# Sequence edits in a minibinder against an RsmD family RNA methyltransferase

The target is an RsmD family RNA methyltransferase.

Target sequence: MRVISGSARRTNLKTVPGESTRPTTDRIKETLFNMIQGELYDCLFLDLFSGSGAIGIEALSRGARRCYFVEQAKEAVACIRQNLDTTHLEQKAVVMDCDVLAAIGRLKGKEKPFDFIFMDPPYNKNFEFHVLDELRQMDYVDDHTVIIVEASKETSFDYLDQFGYEMIKRKEYKTNMHIFIQKK

Starting binder sequence: MERDYENMSEEELQAELRRIGMEAARRLGWTRTAEGFERGVFIDVLEDIVRNMGLEDLLAQVRRIRELLERQ

Predicted starting complex, target first:
Amino acid sequence: MRVISGSARRTNLKTVPGESTRPTTDRIKETLFNMIQGELYDCLFLDLFSGSGAIGIEALSRGARRCYFVEQAKEAVACIRQNLDTTHLEQKAVVMDCDVLAAIGRLKGKEKPFDFIFMDPPYNKNFEFHVLDELRQMDYVDDHTVIIVEASKETSFDYLDQFGYEMIKRKEYKTNMHIFIQKK
Amino acid sequence: MERDYENMSEEELQAELRRIGMEAARRLGWTRTAEGFERGVFIDVLEDIVRNMGLEDLLAQVRRIRELLERQ
């Protein structure tokens, strides 16, 4: 896996076991960031379920002001820290080595509203529902915040209206999709 | 012009990068990014944007400024 664009472009990133390294994964990341590139410079970015940190590091490489990385697996956290060192982006990063719901609560009162919140949770565990439910109550999520969810195409988001969200974009790939969500 | 940049201080070259970034963002309709560039420019990010988006006149200017900054 590699950084596609920005200050760290072409840097190879260490991956965690089970993380996809296929060219399709890099292409999906490229498509995502091309869709949001106009809003990334100087943004505040939250990367939930960060894995190796590939998404948050891409955001930082493309000019995000700061990225919070949330990951609880020790091997993945070590990977994030190594990749931040390799890319020289560690000064713009905050690594939260903890459970996602705990991190969401700990961020209350800590930052201006995030511009982007990204999540790629394990599929079919209903994490999307619980994370979105918690986020809707946080002071750092406002009507300009874009929440981006990577999910299987079978994942339902029929509850968004009840939570006060709306889906503003849906981008489908062969086996998964990115859903763009904003507060009403 | 090349002559204009060659006589600029480092601070003046940084101001030129901000102008170039704001112009690039303006051409692309990127309002938030224009505001961000006004506050400060990471030259590697600006170069990457103007190259990927095909803004060749601005790319040449950014590359010239990088060359001059590296002389210092």
């Amino acid at each position: 896996m590699r950084v596609i664009s920005g200050s760290a472009r072409r840097t190879n990133l260490k991956t965690v076991p089970g993380e996809s390294t296929r060219p399709t994964t890099d292409r999906i990341k490229e498509t995502l960031f091309n869709m949001i590139q106009g809003e990334l410079y100087d943004c505040l970015f939250l990367d939930l379920f960060s894995g190796s940190g590939a998404i948050g590091i891409e955001a930082l490489s493309r000019g995000a002001r700061r990225c919070y990385f949330v990951e609880q697996a020790k091997e993945a956290v070590a990977c994030i820290r190594q990749n931040l060192d390799t890319t020289h982006l560690e000064q713009k990063a905050v690594v939260m080595d903890c459970d996602v719901l705990a991190a969401i609560g700990r961020l209350k009162g800590k930052e201006k509203p995030f511009d982007f919140i990204f999540m790629d949770p394990p599929y079919n565990k209903n994490f999307e529902f619980h994370v979105l439910d918690e986020l809707r109550q946080m002071d750092y999520v406002d009507d300009h915040t874009v929440i981006i969810v990577e999910a299987s195409k079978e994942t339902s988001f029929d509850y968004l209206d009840q939570f006060g969200y709306e889906m503003i974009k849906r981008k489908e790939y062969k086996t998964n999709m990115h859903i763009f969500i904003q507060k009403k | 012009m090349e002559r204009d940049y060659e006589n600029m201080s480092e601070e003046e070259l940084q101001a030129e990068l901000r102008r170039i970034g704001m112009e690039a963002a303006r051409r692309l309709g990127w309002t938030r990014t224009a505001e961000g560039f006004e506050r400060g420019v990471f030259i590697d990010v600006l170069e990457d944007i103007v190259r990927n988006m095909g803004l060749e006149d601005l790319l040449a200017q950014v590359r010239r400024i990088r060359e001059l900054l590296e002389r210092q």

All structures and effects of edits described here are inferred from computational prediction, and none is measured.

Design 1. T33R places a long, positively charged side chain in helix 2 of the binder. The contacts of the original Thr33 are unknown, because the starting design cannot be placed reliably on the target. The prediction for T33R is that binding goes down. The variant's placement is also uncertain, so contacts offer no explanation. The starting sequence remains the working design.

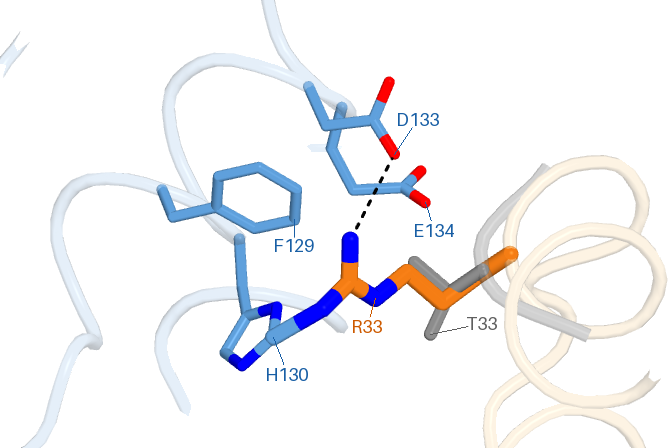
T33R with target Phe129, His130, Asp133 and Glu134, the old binder overlaid on the new pose; in all close-ups the old side chain is gray, the new one orange and target residues blue. Dashes in these pictures mark polar contacts in a single prediction; the description keeps to bonds found in a majority of the models.

Design 2. F37T replaces an aromatic residue in helix 2, also without known contacts, with a small polar one. When this edit is modeled, the complex is destabilized, and there is still no dependable pose. Threonine offers less nonpolar surface and suits helices less well, either of which might contribute. Phe37 stays.

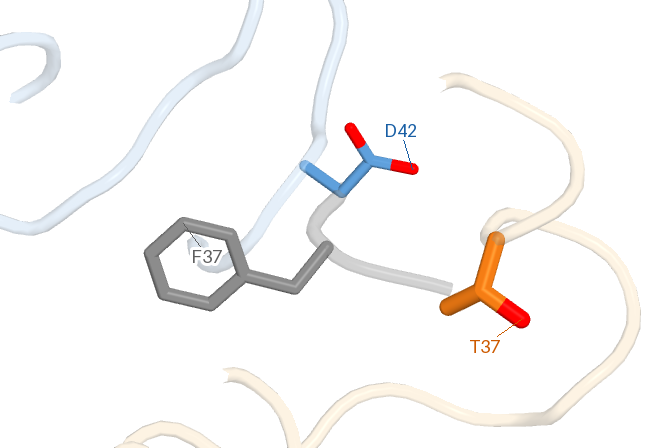
F37T with target Asp42, the old binder overlaid on the new pose.

Design 3. Y5F removes the hydroxyl from Tyr5, a loop residue near the binder's N-terminus with no assignable target partner. According to the model, Y5F likely enhances binding. The binder now has a credible pose, but Phe5 makes no consistent contact with the target, so the effect is presumably indirect, perhaps through the binder's own fold. Y5F enters the working design.

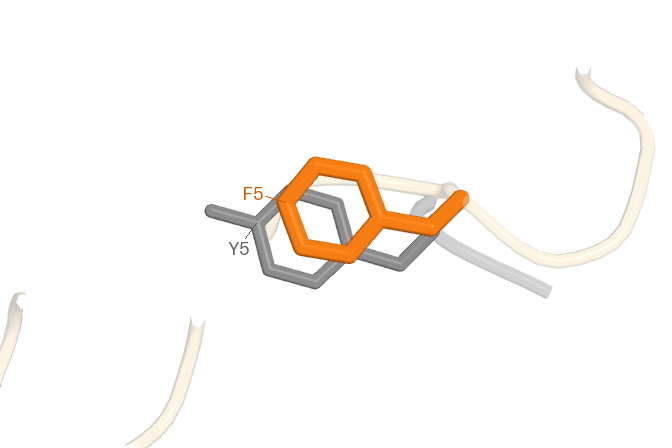
Y5F, with no target residue near enough to be drawn.

Design 4. M53Y introduces an aromatic ring in helix 3, where Met53 has no lasting contact with the target. The computed result reads as a probable gain in affinity. Tyr53 only grazes target Gln37, but two interactions appear elsewhere: binder Arg32 hydrogen-bonds to the backbone of target Glu39, and binder Asp48 forms a salt bridge with target Arg9. The ring may help by settling the binder into a position that allows these pairings. M53Y is carried forward.

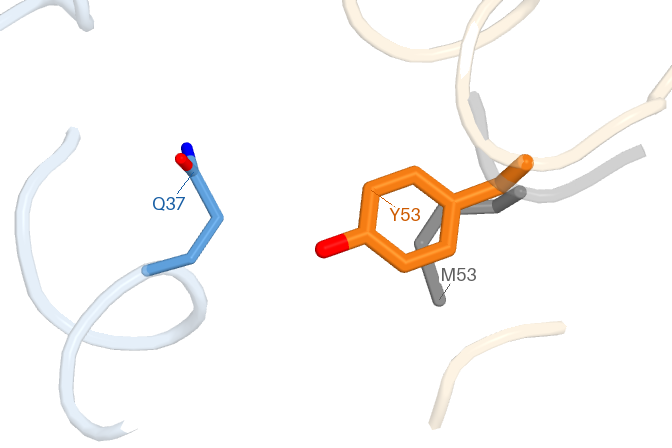
M53Y with target Gln37.

Design 5. Y53I exchanges that tyrosine, with its marginal contact to target Gln37, for a branched aliphatic residue. Computed against the working design, the outcome is strongly negative for binding. Ile53 makes no persistent target contact. The loss of so light a touch hardly explains the result, which suggests that the ring has a structural role that hydrophobicity alone does not fill. Tyr53 is retained.

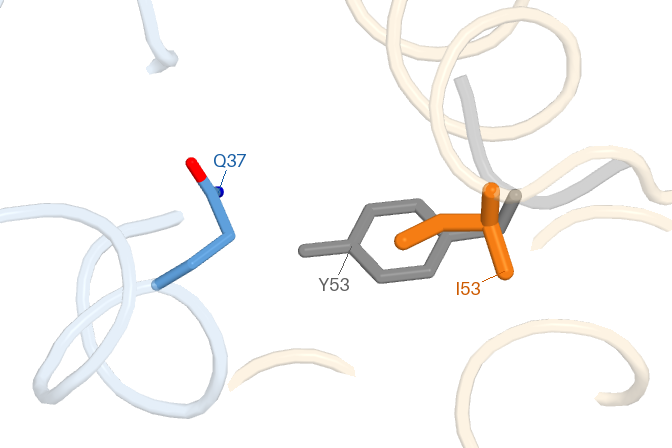
Y53I with target Gln37.

Design 6. F37Y adds a hydroxyl to binder Phe37, which in the working design rests against target Tyr41. Predicted binding falls sharply, and the model no longer settles on a pose. A plausible reason is that this site needs a nonpolar side chain and has neither room nor a hydrogen-bond partner for the hydroxyl. The edit is dropped.

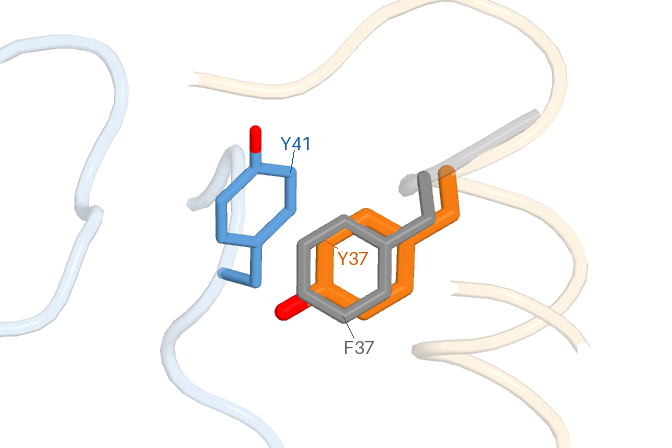
F37Y with target Tyr41, the variant overlaid on the earlier design's pose.

Design 7. D48E lengthens an acidic side chain in helix 3 by one methylene. Binder Asp48 hydrogen-bonds to target Ser5 and the backbone of Gly6, lies against Gly6, and pairs with the charge of Arg9. With Glu48 modeled, the complex is greatly destabilized and its arrangement becomes uncertain. Since the charge is unchanged, reach probably matters: the shorter aspartate appears to hold its carboxylate at the right distance from this target loop. Asp48 stays.

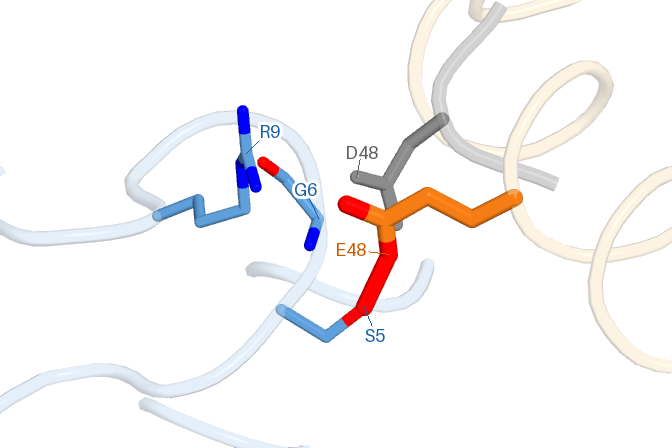
D48E with target Ser5, Gly6 and Arg9.

Design 8. V45S substitutes a small polar residue for Val45 in helix 3, which nestles against target Tyr41, Arg62 and Gly63. The model indicates that V45S likely diminishes binding by a wide margin. No reliable pose remains. Serine probably cannot fill the space that valine's two methyl groups occupy, and its hydroxyl would be costly to bury. Val45 is kept.

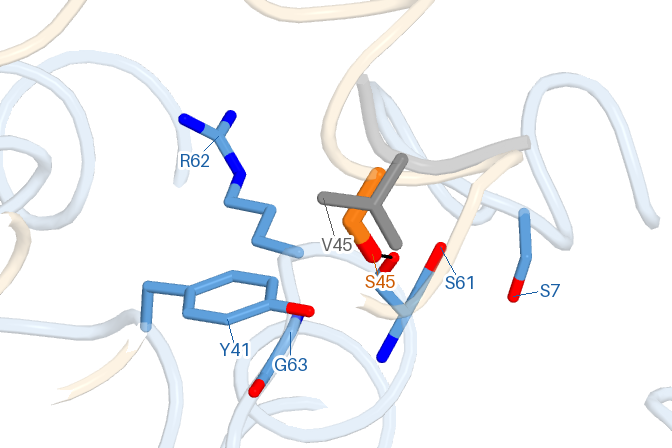
V45S with target Ser7, Tyr41, Ser61, Arg62 and Gly63.

Design 9. W30Q replaces the binder loop residue Trp30, which lies across target Gln37 and Gly38. The prediction points to a probable large loss in affinity, and the variant cannot be placed with confidence. Glycine leaves the target backbone exposed, and a flat indole ring is likely to cover that surface much better than a flexible polar side chain. The working design is unchanged.

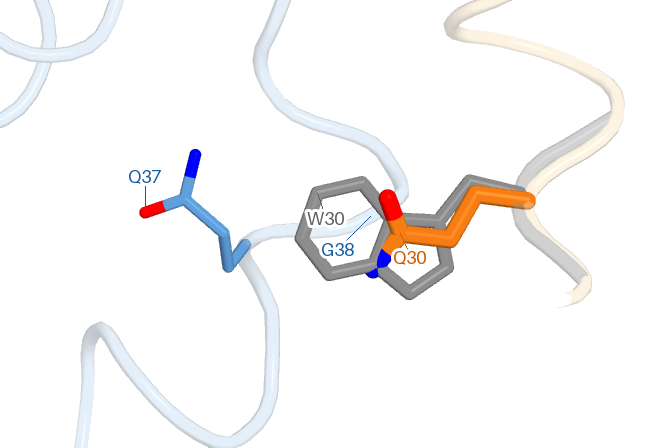
W30Q with target Gln37 and Gly38, the variant overlaid on the earlier design's pose.

Design 10. D44N neutralizes Asp44 in helix 3, which sits against target Ser7. Relative to the working design, the computed outcome is heavily unfavorable for binding. The binder adopts a different pose, in which Asn44 hydrogen-bonds to target Ser5 and the backbone of Ile4. These bonds belong to a poorer overall arrangement, and the carboxylate may be needed to favor the earlier one. Asp44 is retained.

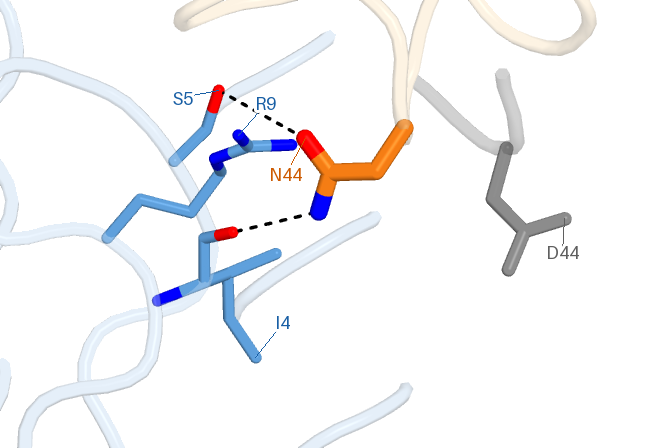
D44N with target Ile4, Ser5 and Arg9, the old binder overlaid on the new pose.

Design 11. Y53A trims binder Tyr53, which brushes target Gln37, to a methyl group. Binding is predicted to be far down. Ala53 has no stable target contact, although binder Asp48 gains packing against target Ser5. Methionine, isoleucine and alanine all fare worse than tyrosine here, consistent with the ring supporting the binder's shape or orientation, though the contacts do not show how. Tyr53 stays.

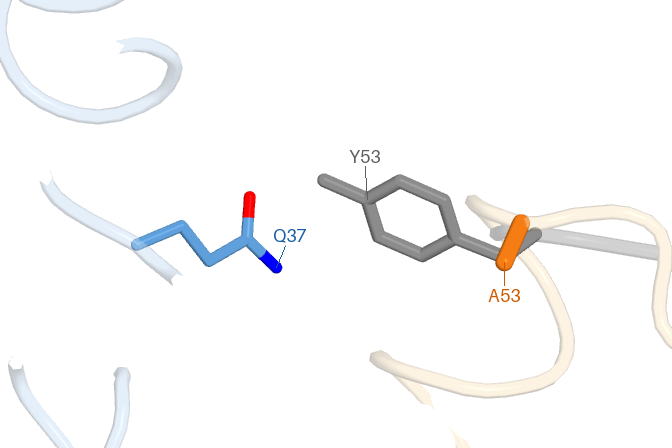
Y53A with target Gln37.

Design 12. N52H puts an imidazole ring in place of Asn52, a helix 3 residue that hydrogen-bonds to target Ser5. When N52H is modeled, the complex is severely destabilized and has no well-defined pose. Histidine can also form hydrogen bonds, but its larger, rigid ring may not reproduce the geometry of the amide. The edit is not kept.

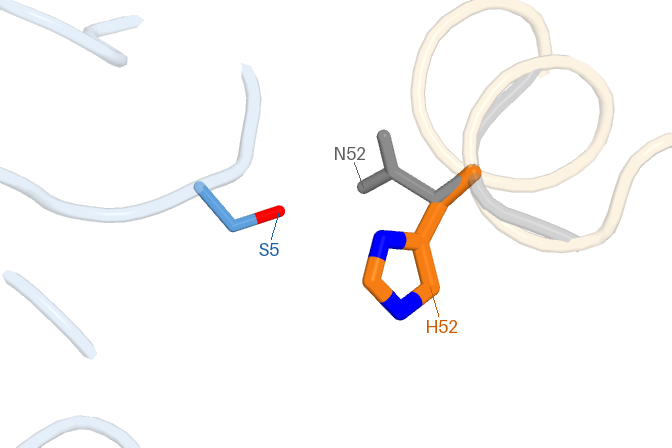
N52H with target Ser5, the variant overlaid on the earlier design's pose.

Design 13. N52A removes the same amide, the partner of target Ser5, without adding bulk. By the model's account, this likely weakens binding greatly. The pose is again unresolved. Crowding cannot explain both substitutions, so the simplest inference is that the asparagine hydrogen bond matters in this design. Asn52 remains.

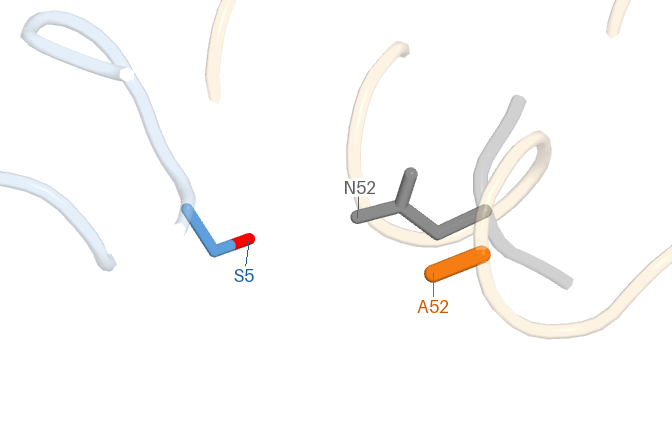
N52A with target Ser5.

Design 14. D48Y places a large, neutral ring at binder Asp48, which engages target Ser5, Gly6 and Arg9. The calculation suggests a probable steep loss in affinity, and it yields no trustworthy pose. Tyrosine cannot form the salt bridge and may crowd the target loop. Together with D48E, this implies a preference for a side chain that is both short and acidic. Asp48 is kept.

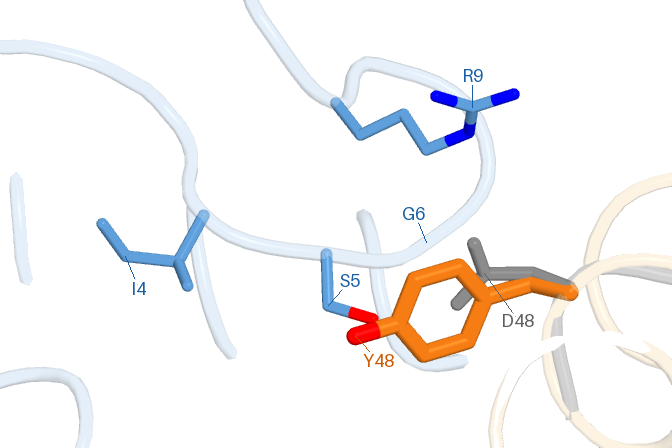
D48Y with target Ile4, Ser5, Gly6 and Arg9, the variant overlaid on the earlier design's pose.

Design 15. F42D puts a small acidic residue in the binder loop before helix 3. Phe42 contacts target Tyr41 and Lys92, and its backbone hydrogen-bonds to Tyr41. Computed against the working design, the outcome is strongly positive for binding. Binder Asp42 keeps both interactions with Tyr41 but loses the contact with Lys92, while binder Asp48 trades its hydrogen bond to target Ser5 for packing against that residue. These changes do not readily explain the gain. Aspartate may stabilize the start of helix 3, or suit the positive charge of Lys92 at a distance, although no salt bridge to it appears. F42D joins the working design.

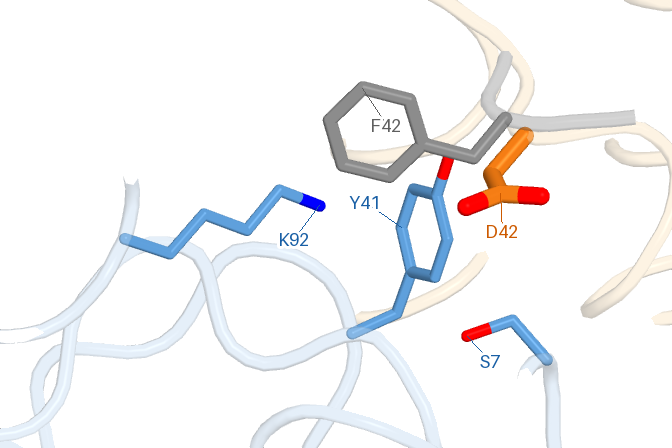
F42D with target Ser7, Tyr41 and Lys92.

Design 16. F37M replaces the ring of binder Phe37, which leans on target Tyr41, with a flexible nonpolar chain. Predicted binding is essentially flat. Met37 packs against Tyr41 as well. Given the results for threonine and tyrosine in earlier backgrounds, the position appears to need nonpolar bulk but not necessarily an aromatic ring. With no clear advantage to the edit, Phe37 stays.

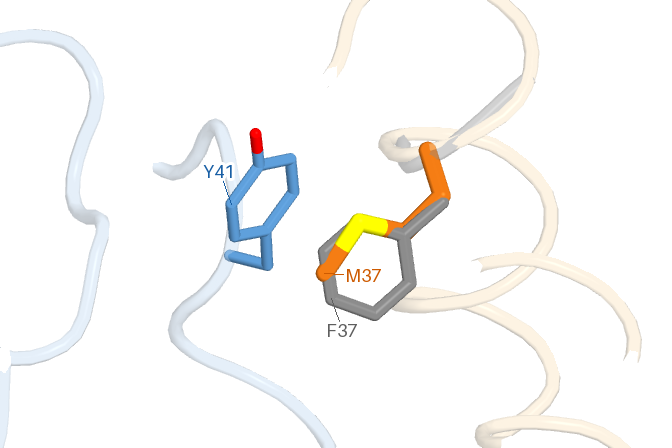
F37M with target Tyr41.

Design 17. W30D puts a short, negatively charged side chain where binder Trp30 covers target Gln37 and Gly38. In the model, the complex is greatly destabilized and the binder's position becomes indeterminate. As with glutamine, the loss of the broad ring is the likely cause, and the nearby target Glu39 may also repel aspartate. Trp30 is retained.

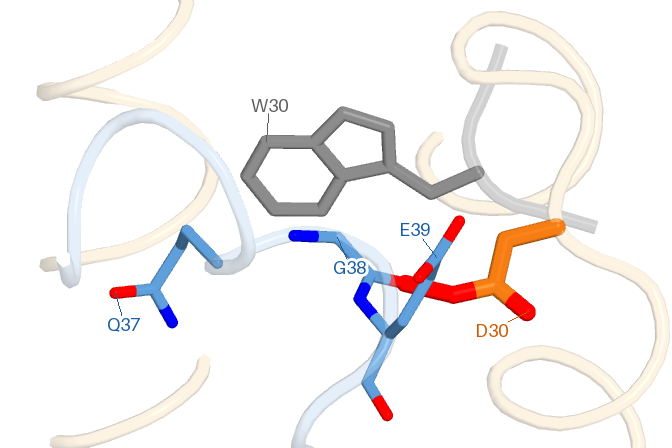
W30D with target Gln37, Gly38 and Glu39.

The best design overall is design 15, which combines Y5F+M53Y+F42D. It is predicted to bind far better than the starting sequence, and its interface is modeled with confidence.

Final binder sequence: MERDFENMSEEELQAELRRIGMEAARRLGWTRTAEGFERGVDIDVLEDIVRNYGLEDLLAQVRRIRELLERQ

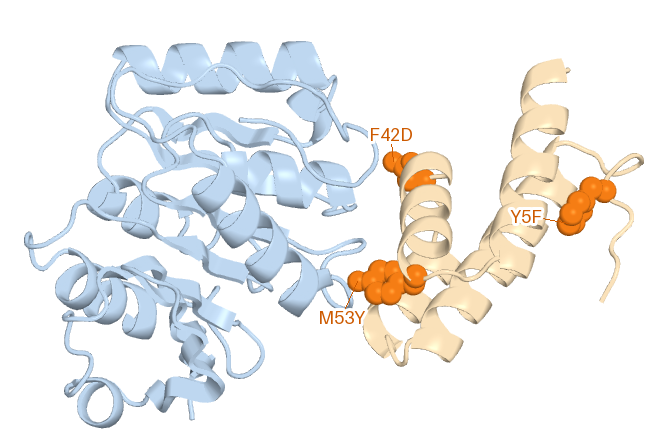
The final complex, with the target in pale blue, the binder in pale orange and side chains that differ from the start as orange spheres.

The predictions favor a binder that surrounds target Tyr41. Binder Thr33, Phe37, Asp42 and Val45 pack against it, and the backbones of Gly40 and Asp42 hydrogen-bond to it. The favored side chains are a compact hydrophobic one at position 45, a larger nonpolar one such as phenylalanine or methionine at 37, and aspartate over phenylalanine at 42. Alongside, tryptophan at 30 covers target Gln37 and Gly38, and Thr33 hydrogen-bonds to the Gly38 backbone. Binder Arg32 and Arg39 form salt bridges with target Asp115 and Asp42, respectively, although neither arginine is tested by an edit.

Toward the target loop from Ser5 to Arg9, the predictions favor short polar side chains: aspartate at binder positions 44 and 48, and asparagine at 52. The Asp48 salt bridge and Asn52 hydrogen bond seen earlier are not among the final model's clear contacts, and binder Arg51 lies near the like charge of target Arg9, a possible liability that remains untested. Phe5 and Tyr53 are favored despite little or no direct contact.

The predictions argue against polar groups at binder positions 37 and 45, removing the ring at 30 or 53, neutralizing 44, and lengthening or enlarging 48. Even edits as conservative as aspartate to glutamate or phenylalanine to tyrosine can carry a large predicted cost at this interface.